# A nanobody against a DUF6894 protein

The target is a DUF6894 domain-containing protein from Sphingomonadaceae, or possibly one domain of it. Its binding site spans a helix face, neighbouring strands and an acidic loop. All structures and binding outcomes here are computer predictions, not measurements.

Target: MARYLLHLHNRTGHTRDDEGLDLPDVAAARDEAIRSIRSILSSEILEGQMDLDGRIDICGEDGETLAVVRFSEAVQLKAEA

Starting nanobody: QVQLVESGGGLVQAGASLRLSCAASGSFSSSRFYGRGWYRQAPGKQRELVAAINNRYGITNYADSVKGRFTISRDRAKNMVYLQMNSLKPEDTAVYYCNFRDITDSGTEESWGQGTQVTVSS

Predicted starting complex, target first:
């Protein structure tokens, strides 16, 4: 278990995750980031928007960036056939 | 399983304010239901989004009809979601529902409250 901070960067700026989460590893932190991004995008779609210009930086408590999950990694866009 | 209870509705005159509260109870991880929000349904109309908030980051979305008048907020520690409704109009008359939501690979998991009536007289 370690504490991970999932900091958001999007078109409106930087939102720090000051609380963080205790998770078993970085892979679990990536899963959390994916769920967070899907929640953000699902609300935007209700307004007819989907802005994929963003990422979550997964950091340790020491400030080291351990992983980056871009918004485009959380969804698959299928083109019209 | 999460259970949602709305409160703060009532009958007011146009131009007044109301504050709706949504209390969540039940056993769920703090990483669940990042999508939280308020919907409303007037008689004979479809349920529509009023406001949504991302519980982790506080990012908000609003229906055009309420922008500048309504403010959604949350208290993460208490699992509370609020809707401050200012400058109320008769067209805001509806039953207001709280919604908690997760979007996963397998679909949408969501919970709804029973609703609270808001009536705005002219």
């Amino acid at each position: 278990m370690a504490r991970y901070l999932l900091h958001l960067h999007n078109r409106t700026g930087h939102t720090r995750d000051d609380e963080g989460l205790d998770l078993p590893d970085v892979a679990a932190a990536r899963d959390e980031a994916i769920r967070s991004i899907r929640s953000i995008l699902s609300s935007e779609i209700l307004e007819g928007q989907m802005d994929l210009d963003g990422r979550i930086d997964i950091c340790g408590e020491d400030g080291e960036t351990l992983a980056v999950v871009r918004f485009s990694e959380a969804v698959q866009l299928k083109a019209e056939a | 399983q999460v259970q949602l209870v709305e409160s703060g509705g009532g009958l007011v005159q146009a131009g007044a304010s109301l504050r709706l509260s949504c209390a969540a109870s039940g056993s769920f991880s703090s990483s669940r239901f990042y999508g939280r929000g308020w919907y409303r349904q007037a008689p004979g109309k479809q349920r529509e989004l009023v406001a949504a908030i991302n519980n982790r980051y506080g990012i908000t979305n609003y229906a055009d009809s309420v922008k500048g008048r309504f403010t959604i907020s949350r208290d993460r520690a208490k699992n509370m979601v609020y809707l401050q409704m200012n400058s109320l109009k008769p067209e805001d008359t509806a039953v207001y529902y709280c919604n908690f939501r997760d979007i996963t690979d397998s679909g949408t998991e969501e919970s709804w409250g029973q609703g609270t009536q808001v009536t705005v007289s002219s």

Residues are numbered sequentially along each chain, with no antibody numbering scheme. Edits are always in the binder, and each design is built on and compared with the incumbent, the best so far.

## CDR2 and the neighbouring loops

Q: What does N54S do in CDR2?

A: Predicted binding is weaker. Binder N54 only grazes target S36, S39 and I40, and the serine design has no reliable pose. Such light contacts do not explain the loss, though asparagine may help shape the loop.

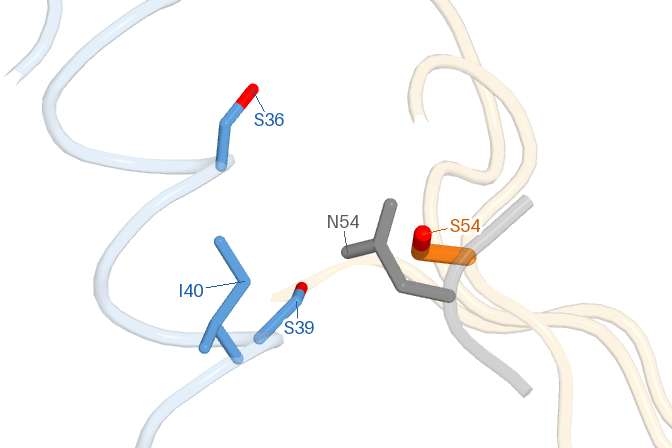
N54S beside target S36, S39 and I40, with the old side chain gray, the new one orange and target residues blue. In every panel, a dashed line is a polar contact in that particular model; some don't hold up in repeat predictions, and the text doesn't count them.

Q: How does S30Q/Y34H/R56D/I103K, spanning all three CDRs, fare?

A: It is expected to be a weaker binder, and its placement is uncertain. In the incumbent, Y34 hydrogen-bonds to target E32, while R56 forms salt bridges with target D17 and E32. Aspartate would face those acids with a like charge, a plausible cost, but no edit is isolated.

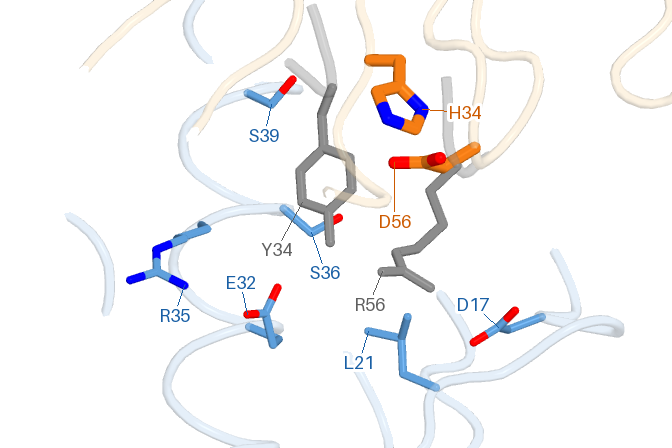
Y34H and R56D with target D17, L21, E32, R35, S36 and S39.

Q: What happens with Y57E in CDR2?

A: Predicted binding is much weaker. Binder Y57 hydrogen-bonds to the backbone of target L6 and lies against L8, T15, I40 and I56. The design yields no dependable pose; glutamate probably fills this largely hydrophobic pocket poorly and is costly to bury.

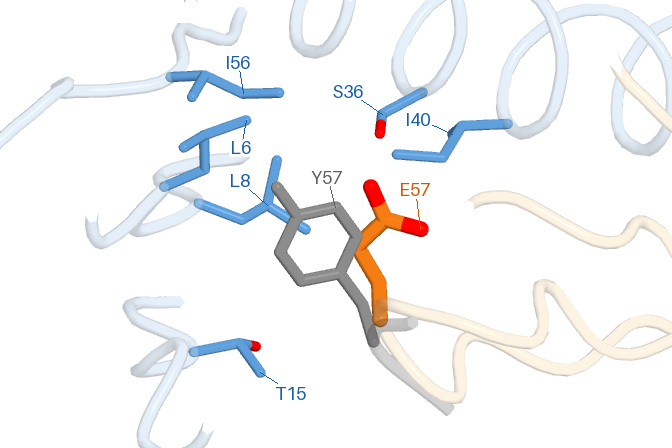
Y57E, overlaid on the earlier design's pose, with target L6, L8, T15, I40 and I56.

Q: What about R56G/Y57F/R101K/T104K, in CDR2 and CDR3?

A: This design is expected to bind far more weakly and cannot be placed with confidence. Glycine removes the binder's salt-bridging arginine, and phenylalanine lacks the hydroxyl that suits the target's L6 backbone. Binder R101 and T104 make only marginal contact in the incumbent, so the CDR2 edits are the likelier causes.

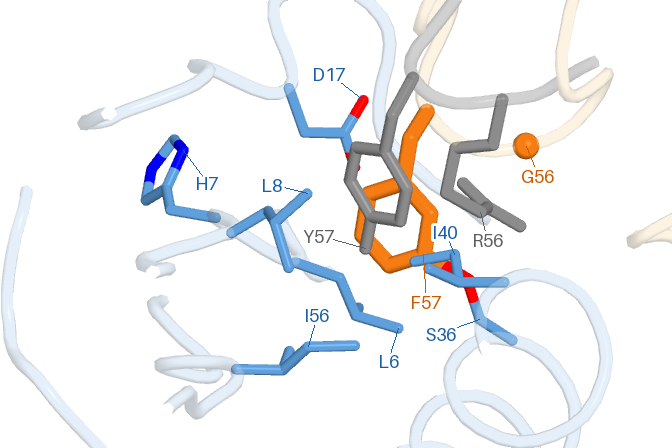
Y57F and R56G with target L6, L8, D17, S36, I40 and I56.

Q: How does Y57R compare?

A: Predicted binding is much weaker, with no trustworthy pose. Arginine is long and can donate hydrogen bonds, but has no aromatic ring to set against target L8 and I40. Since both charges fare badly, the pocket seems to prefer a neutral occupant. The starting nanobody remains the incumbent.

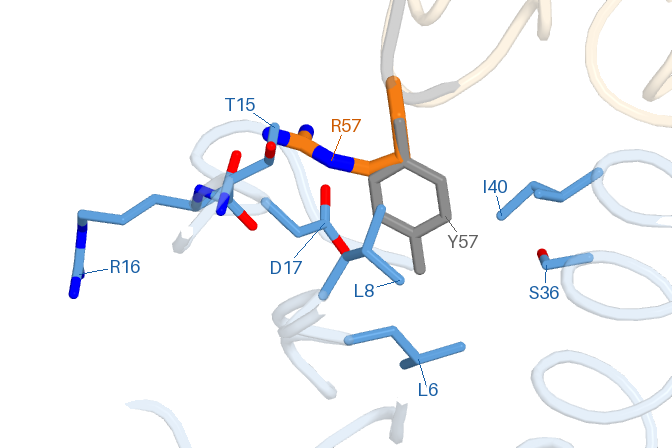
Y57R, overlaid on the earlier design's pose, with target L6, L8, T15, D17 and I40.

## The hydrophobic patch and the helix face

Q: What does I59L do in CDR2?

A: Predicted binding is stronger, and L59 is carried forward. Like isoleucine, leucine rests against target L8 and I40. Its branch lies farther from the backbone, which may fit this patch better. The contacts do not show why it gains: elsewhere, binder Y34 stops packing against target R35, and binder D105 loses its salt bridge with target R38.

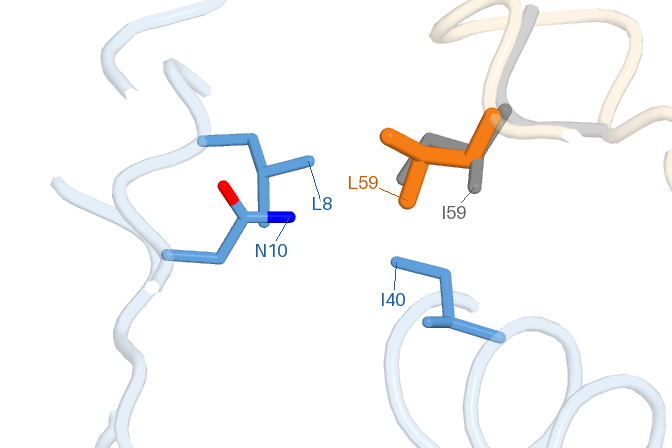
I59L with target L8, N10 and I40.

Q: How does S29T/R32S/F33G/G35I in CDR1 fare?

A: It is expected to be a stronger binder and becomes the incumbent. Binder G33 makes a backbone hydrogen bond to target S39, where F33 had no steady contact, and I35 packs against that serine, which G35 only brushed. Binder S31 gains a hydrogen bond to target E32 as Y34 loses one, and Y57 loses contact with target I56. CDR1 may sit better on the helix, but no single edit can be credited.

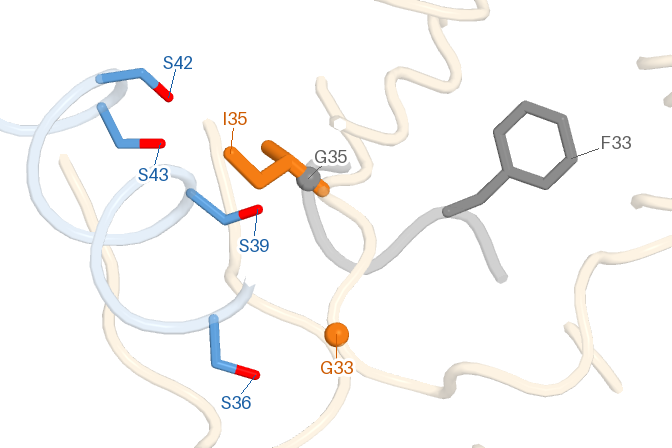
G35I and F33G with target S36, S39, S42 and S43.

## CDR2, CDR3 and the charged residues

Q: What follows from R56N/Y57F?

A: Predicted binding is far weaker, and no reliable pose emerges. The incumbent's R56 lies against target D17, forms a salt bridge with E32 and hydrogen-bonds to S36. Asparagine is shorter and neutral, while phenylalanine gives up the neighbouring hydroxyl. Either change could be responsible.

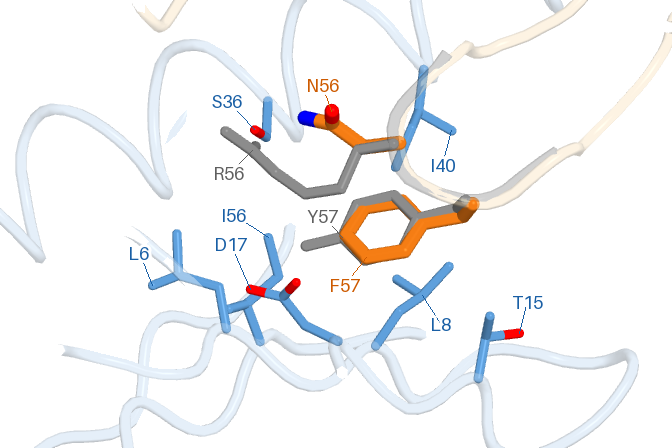
Y57F and R56N, overlaid on the earlier design's pose, with target L6, L8, D17, S36 and I40.

Q: What does I103T/T104Y do in CDR3?

A: The design is expected to be a weaker binder. Binder I103 packs against target R38 and S39, whereas the smaller threonine only skims R35. Y104 does settle against target R35, and binder D105 gains a salt bridge with R38. These gains apparently fail to offset the lost isoleucine packing, though the edits are not separated.

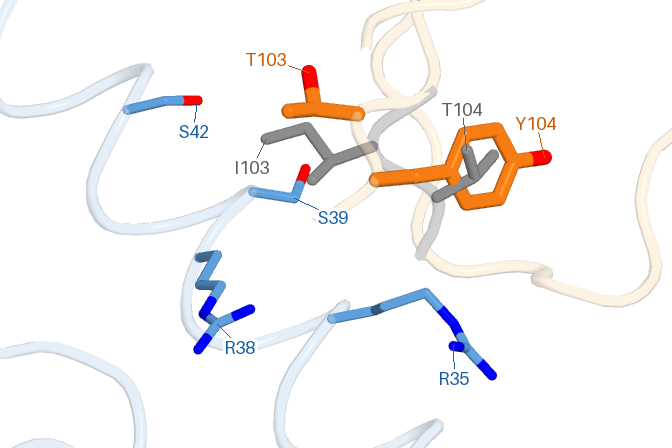
I103T and T104Y with target R35, R38, S39 and S42.

Q: And I35V/R56S?

A: Predicted binding is much weaker, leaving the pose unresolved. Valine shortens the side chain lying on target S39. Serine has neither the charge nor the reach that arginine brings to target E32, which is probably the greater loss.

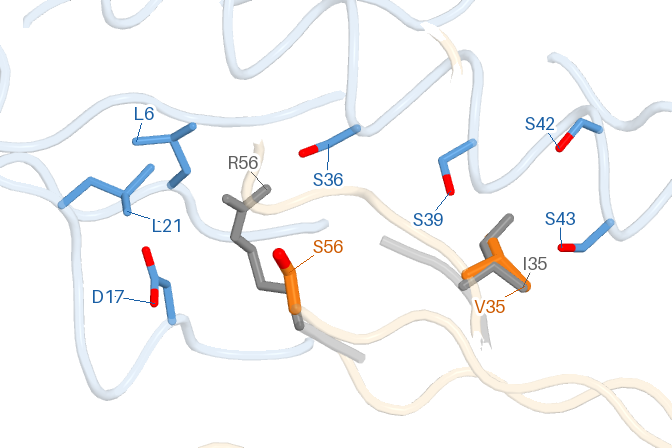
R56S and I35V with target D17, L21, S36, S39, S42 and S43.

Q: How does Y57F/L59V/T104D/D105P fare?

A: A far weaker binder is expected, with no dependable placement. The edits remove the binder's Y57 hydroxyl, shorten the side chain facing target L8 and I40, and replace D105, now salt-bridged to target R35, with proline. D104 supplies an acid next door, but proline also restricts the backbone. The causes cannot be untangled.

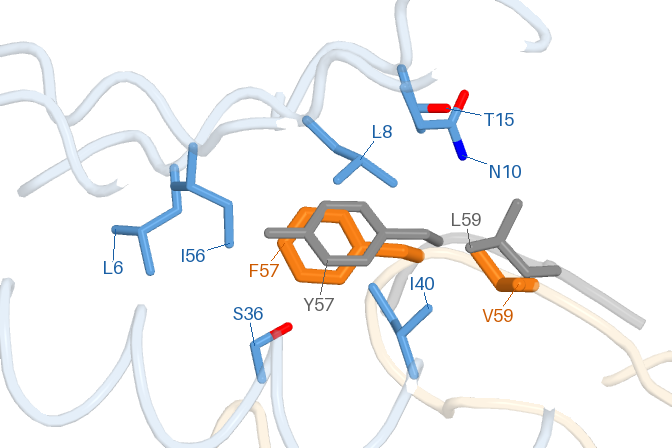
Y57F and L59V with target L6, L8, N10, T15, I40 and I56.

## CDR1 and CDR2 around the helix and acidic loop

Q: What does S31G/A52G do, in CDR1 and CDR2?

A: Predicted binding is stronger, and both edits are kept. Binder S31 hydrogen-bonds to target E32, whereas G31 only brushes target G20 and L21. Position 52 has no steady target contact before or after, and binder N61 loses a hydrogen bond to target E47. The contacts do not explain the gain; glycine may let the loops settle more comfortably.

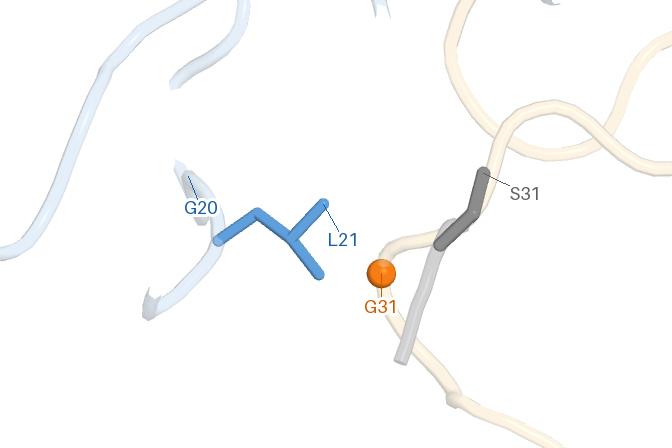
S31G with target G20 and L21, the old binder overlaid on the new pose.

Q: What happens with T29A/Y57D?

A: The design is expected to bind much more weakly and has no reliable pose. Binder T29 hardly reaches target L21, so suspicion falls on aspartate, a short, charged replacement for the ring lying against target L8, T15 and I40. That reading agrees with Y57E.

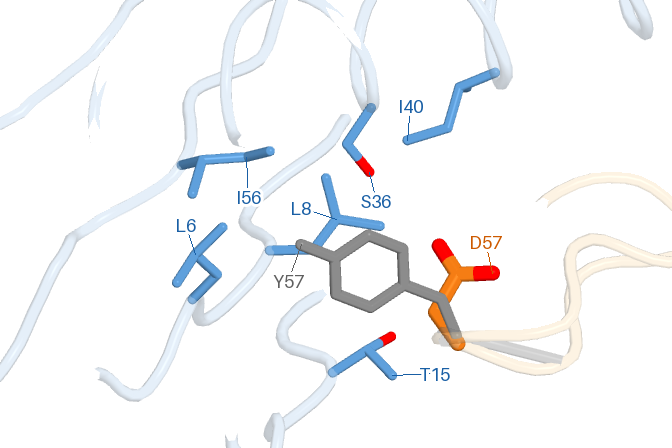
Y57D, overlaid on the earlier design's pose, with target L6, L8, T15, I40 and I56.

Q: How does S32H/G33Y/R56M/L59W compare?

A: Predicted binding is far weaker, and the placement is uncertain. Bulky rings replace binder S32, near target L21, G33, beside target S39, and L59, against target I40. Methionine keeps much of arginine's length but cannot form a salt bridge with target E32. Crowding, lost charge or both may be responsible.

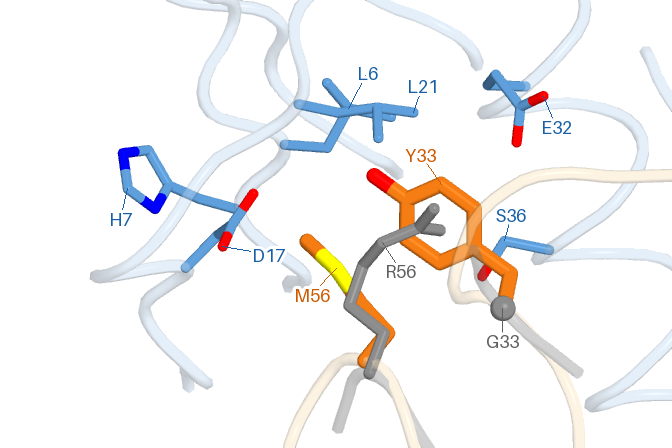
R56M and G33Y with target L6, D17, L21, E32 and S36.

Q: What does R56H do alone?

A: It is expected to be a much weaker binder. Histidine packs against target D17 and hydrogen-bonds to it, but arginine's salt bridge with E32 and hydrogen bond to S36 disappear. Binder S32 picks up hydrogen bonds to both of those target residues, without rescuing the result. This isolated edit suggests that position 56 needs arginine's reach and positive charge.

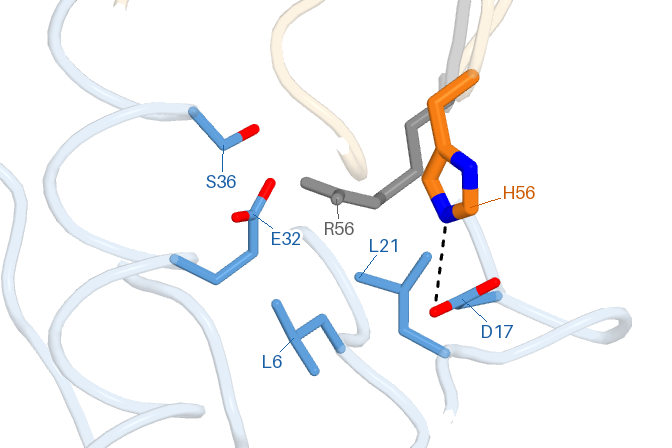
R56H with target L6, D17, L21, E32 and S36.

Q: What about G33R/Y57F?

A: Predicted binding is much weaker. Binder R33 keeps the backbone hydrogen bond to target S39 and adds a salt bridge with E32, but sits close to the like-charged target R35. F57 still lies against target L8, T15 and I40, and also reaches I56, yet the hydrogen bond to L6 is gone. Binder L49 also loses contact with target L46. The missing hydroxyl and charge repulsion are both plausible causes.

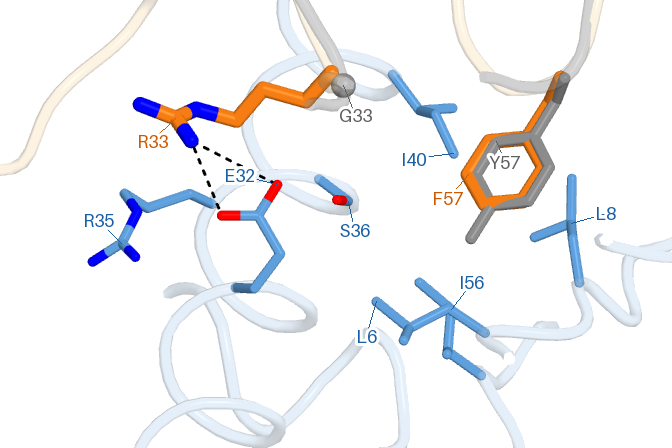
Y57F and G33R with target L6, L8, E32, R35, S36, I40 and I56.

Q: How does I35V/Y57M fare?

A: This is expected to be a far weaker binder, and no trustworthy pose results. Methionine is hydrophobic but lacks tyrosine's flat ring and hydroxyl, suggesting that hydrophobicity alone does not satisfy the pocket by target L6. Valine's shorter reach toward target S39 may also contribute.

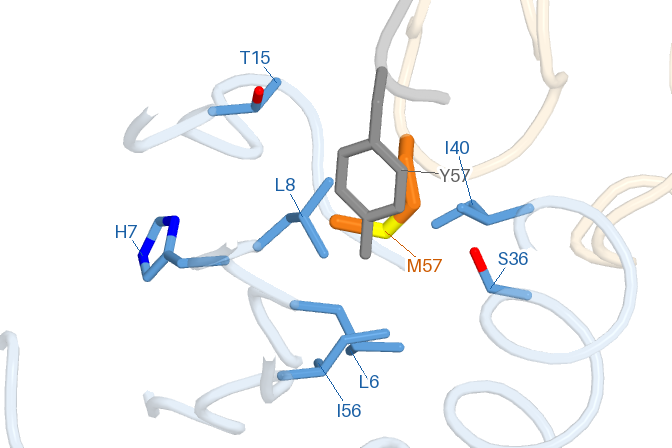
Y57M with target L6, L8, T15, S36, I40 and I56.

Q: What does G33S/E110D do, in CDR1 and CDR3?

A: Predicted binding is stronger, and both edits are kept. Binder S33 packs against target S36 in place of glycine's backbone hydrogen bond to S39, and binder R56 regains its salt bridge with target D17. Position 110 has no steady target contact with either acid. A small side chain may nestle well against the helix, but serine's contribution is not isolated.

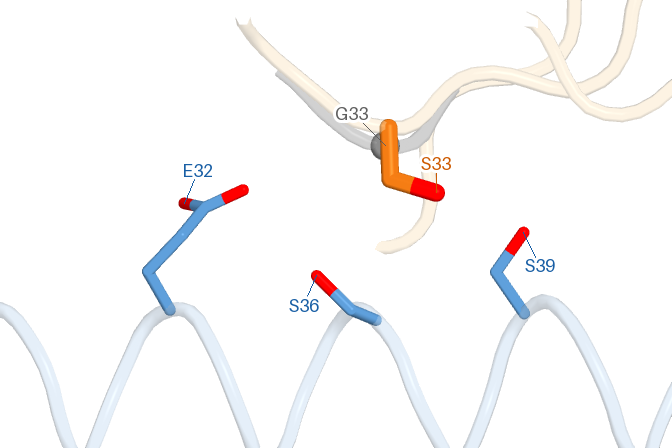
G33S with target E32, S36 and S39.

## The whole interface

That last design is the best overall, carrying S29T/S31G/R32S/F33S/G35I/A52G/I59L/E110D relative to the start. Its predicted binding is much stronger than the starting nanobody's, and its interface is modelled with confidence.

Final nanobody: QVQLVESGGGLVQAGASLRLSCAASGSFTSGSSYIRGWYRQAPGKQRELVAGINNRYGLTNYADSVKGRFTISRDRAKNMVYLQMNSLKPEDTAVYYCNFRDITDSGTEDSWGQGTQVTVSS

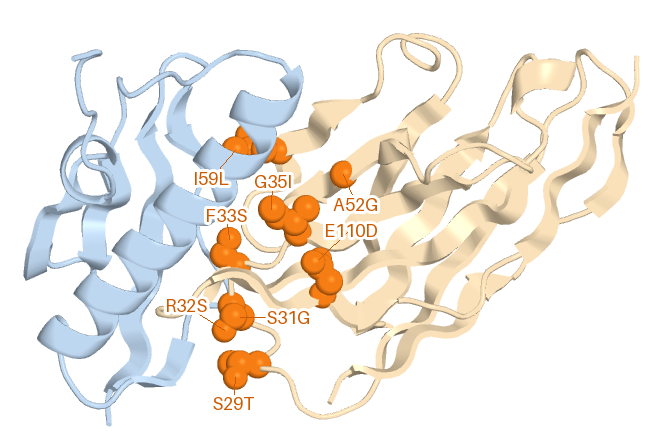
The final complex, with the target pale blue, the binder pale orange and side chains that differ from the start as orange spheres.

What does this target want? The predictions favor a CDR2 anchored by R56 and Y57. Arginine supplies a long, positive side chain for target D17, E32 and S36. Tyrosine supplies a ring for target L8, T15 and I40 and a hydroxyl for the L6 backbone. Every design replacing either has weaker predicted binding, although phenylalanine at 57 is never tried alone. Nearby, leucine is favored over isoleucine at 59, against target I40.

Along the helix, the predictions favor a small residue at binder position 33 and isoleucine at 35 and 103, though this evidence comes from combined edits. In the final model, binder S30, G31 and R76 engage target E19, binder D105 pairs with target R35, and framework L49, N61 and Y62 meet target L46 and E47. The framework contacts are not tested by any edit.

The predictions argue against charge at 57, short or uncharged residues at 56 and serine at 54, and more tentatively against bulk at 33. Extra contacts alone are a poor guide, since some designs gain them while predicted binding weakens.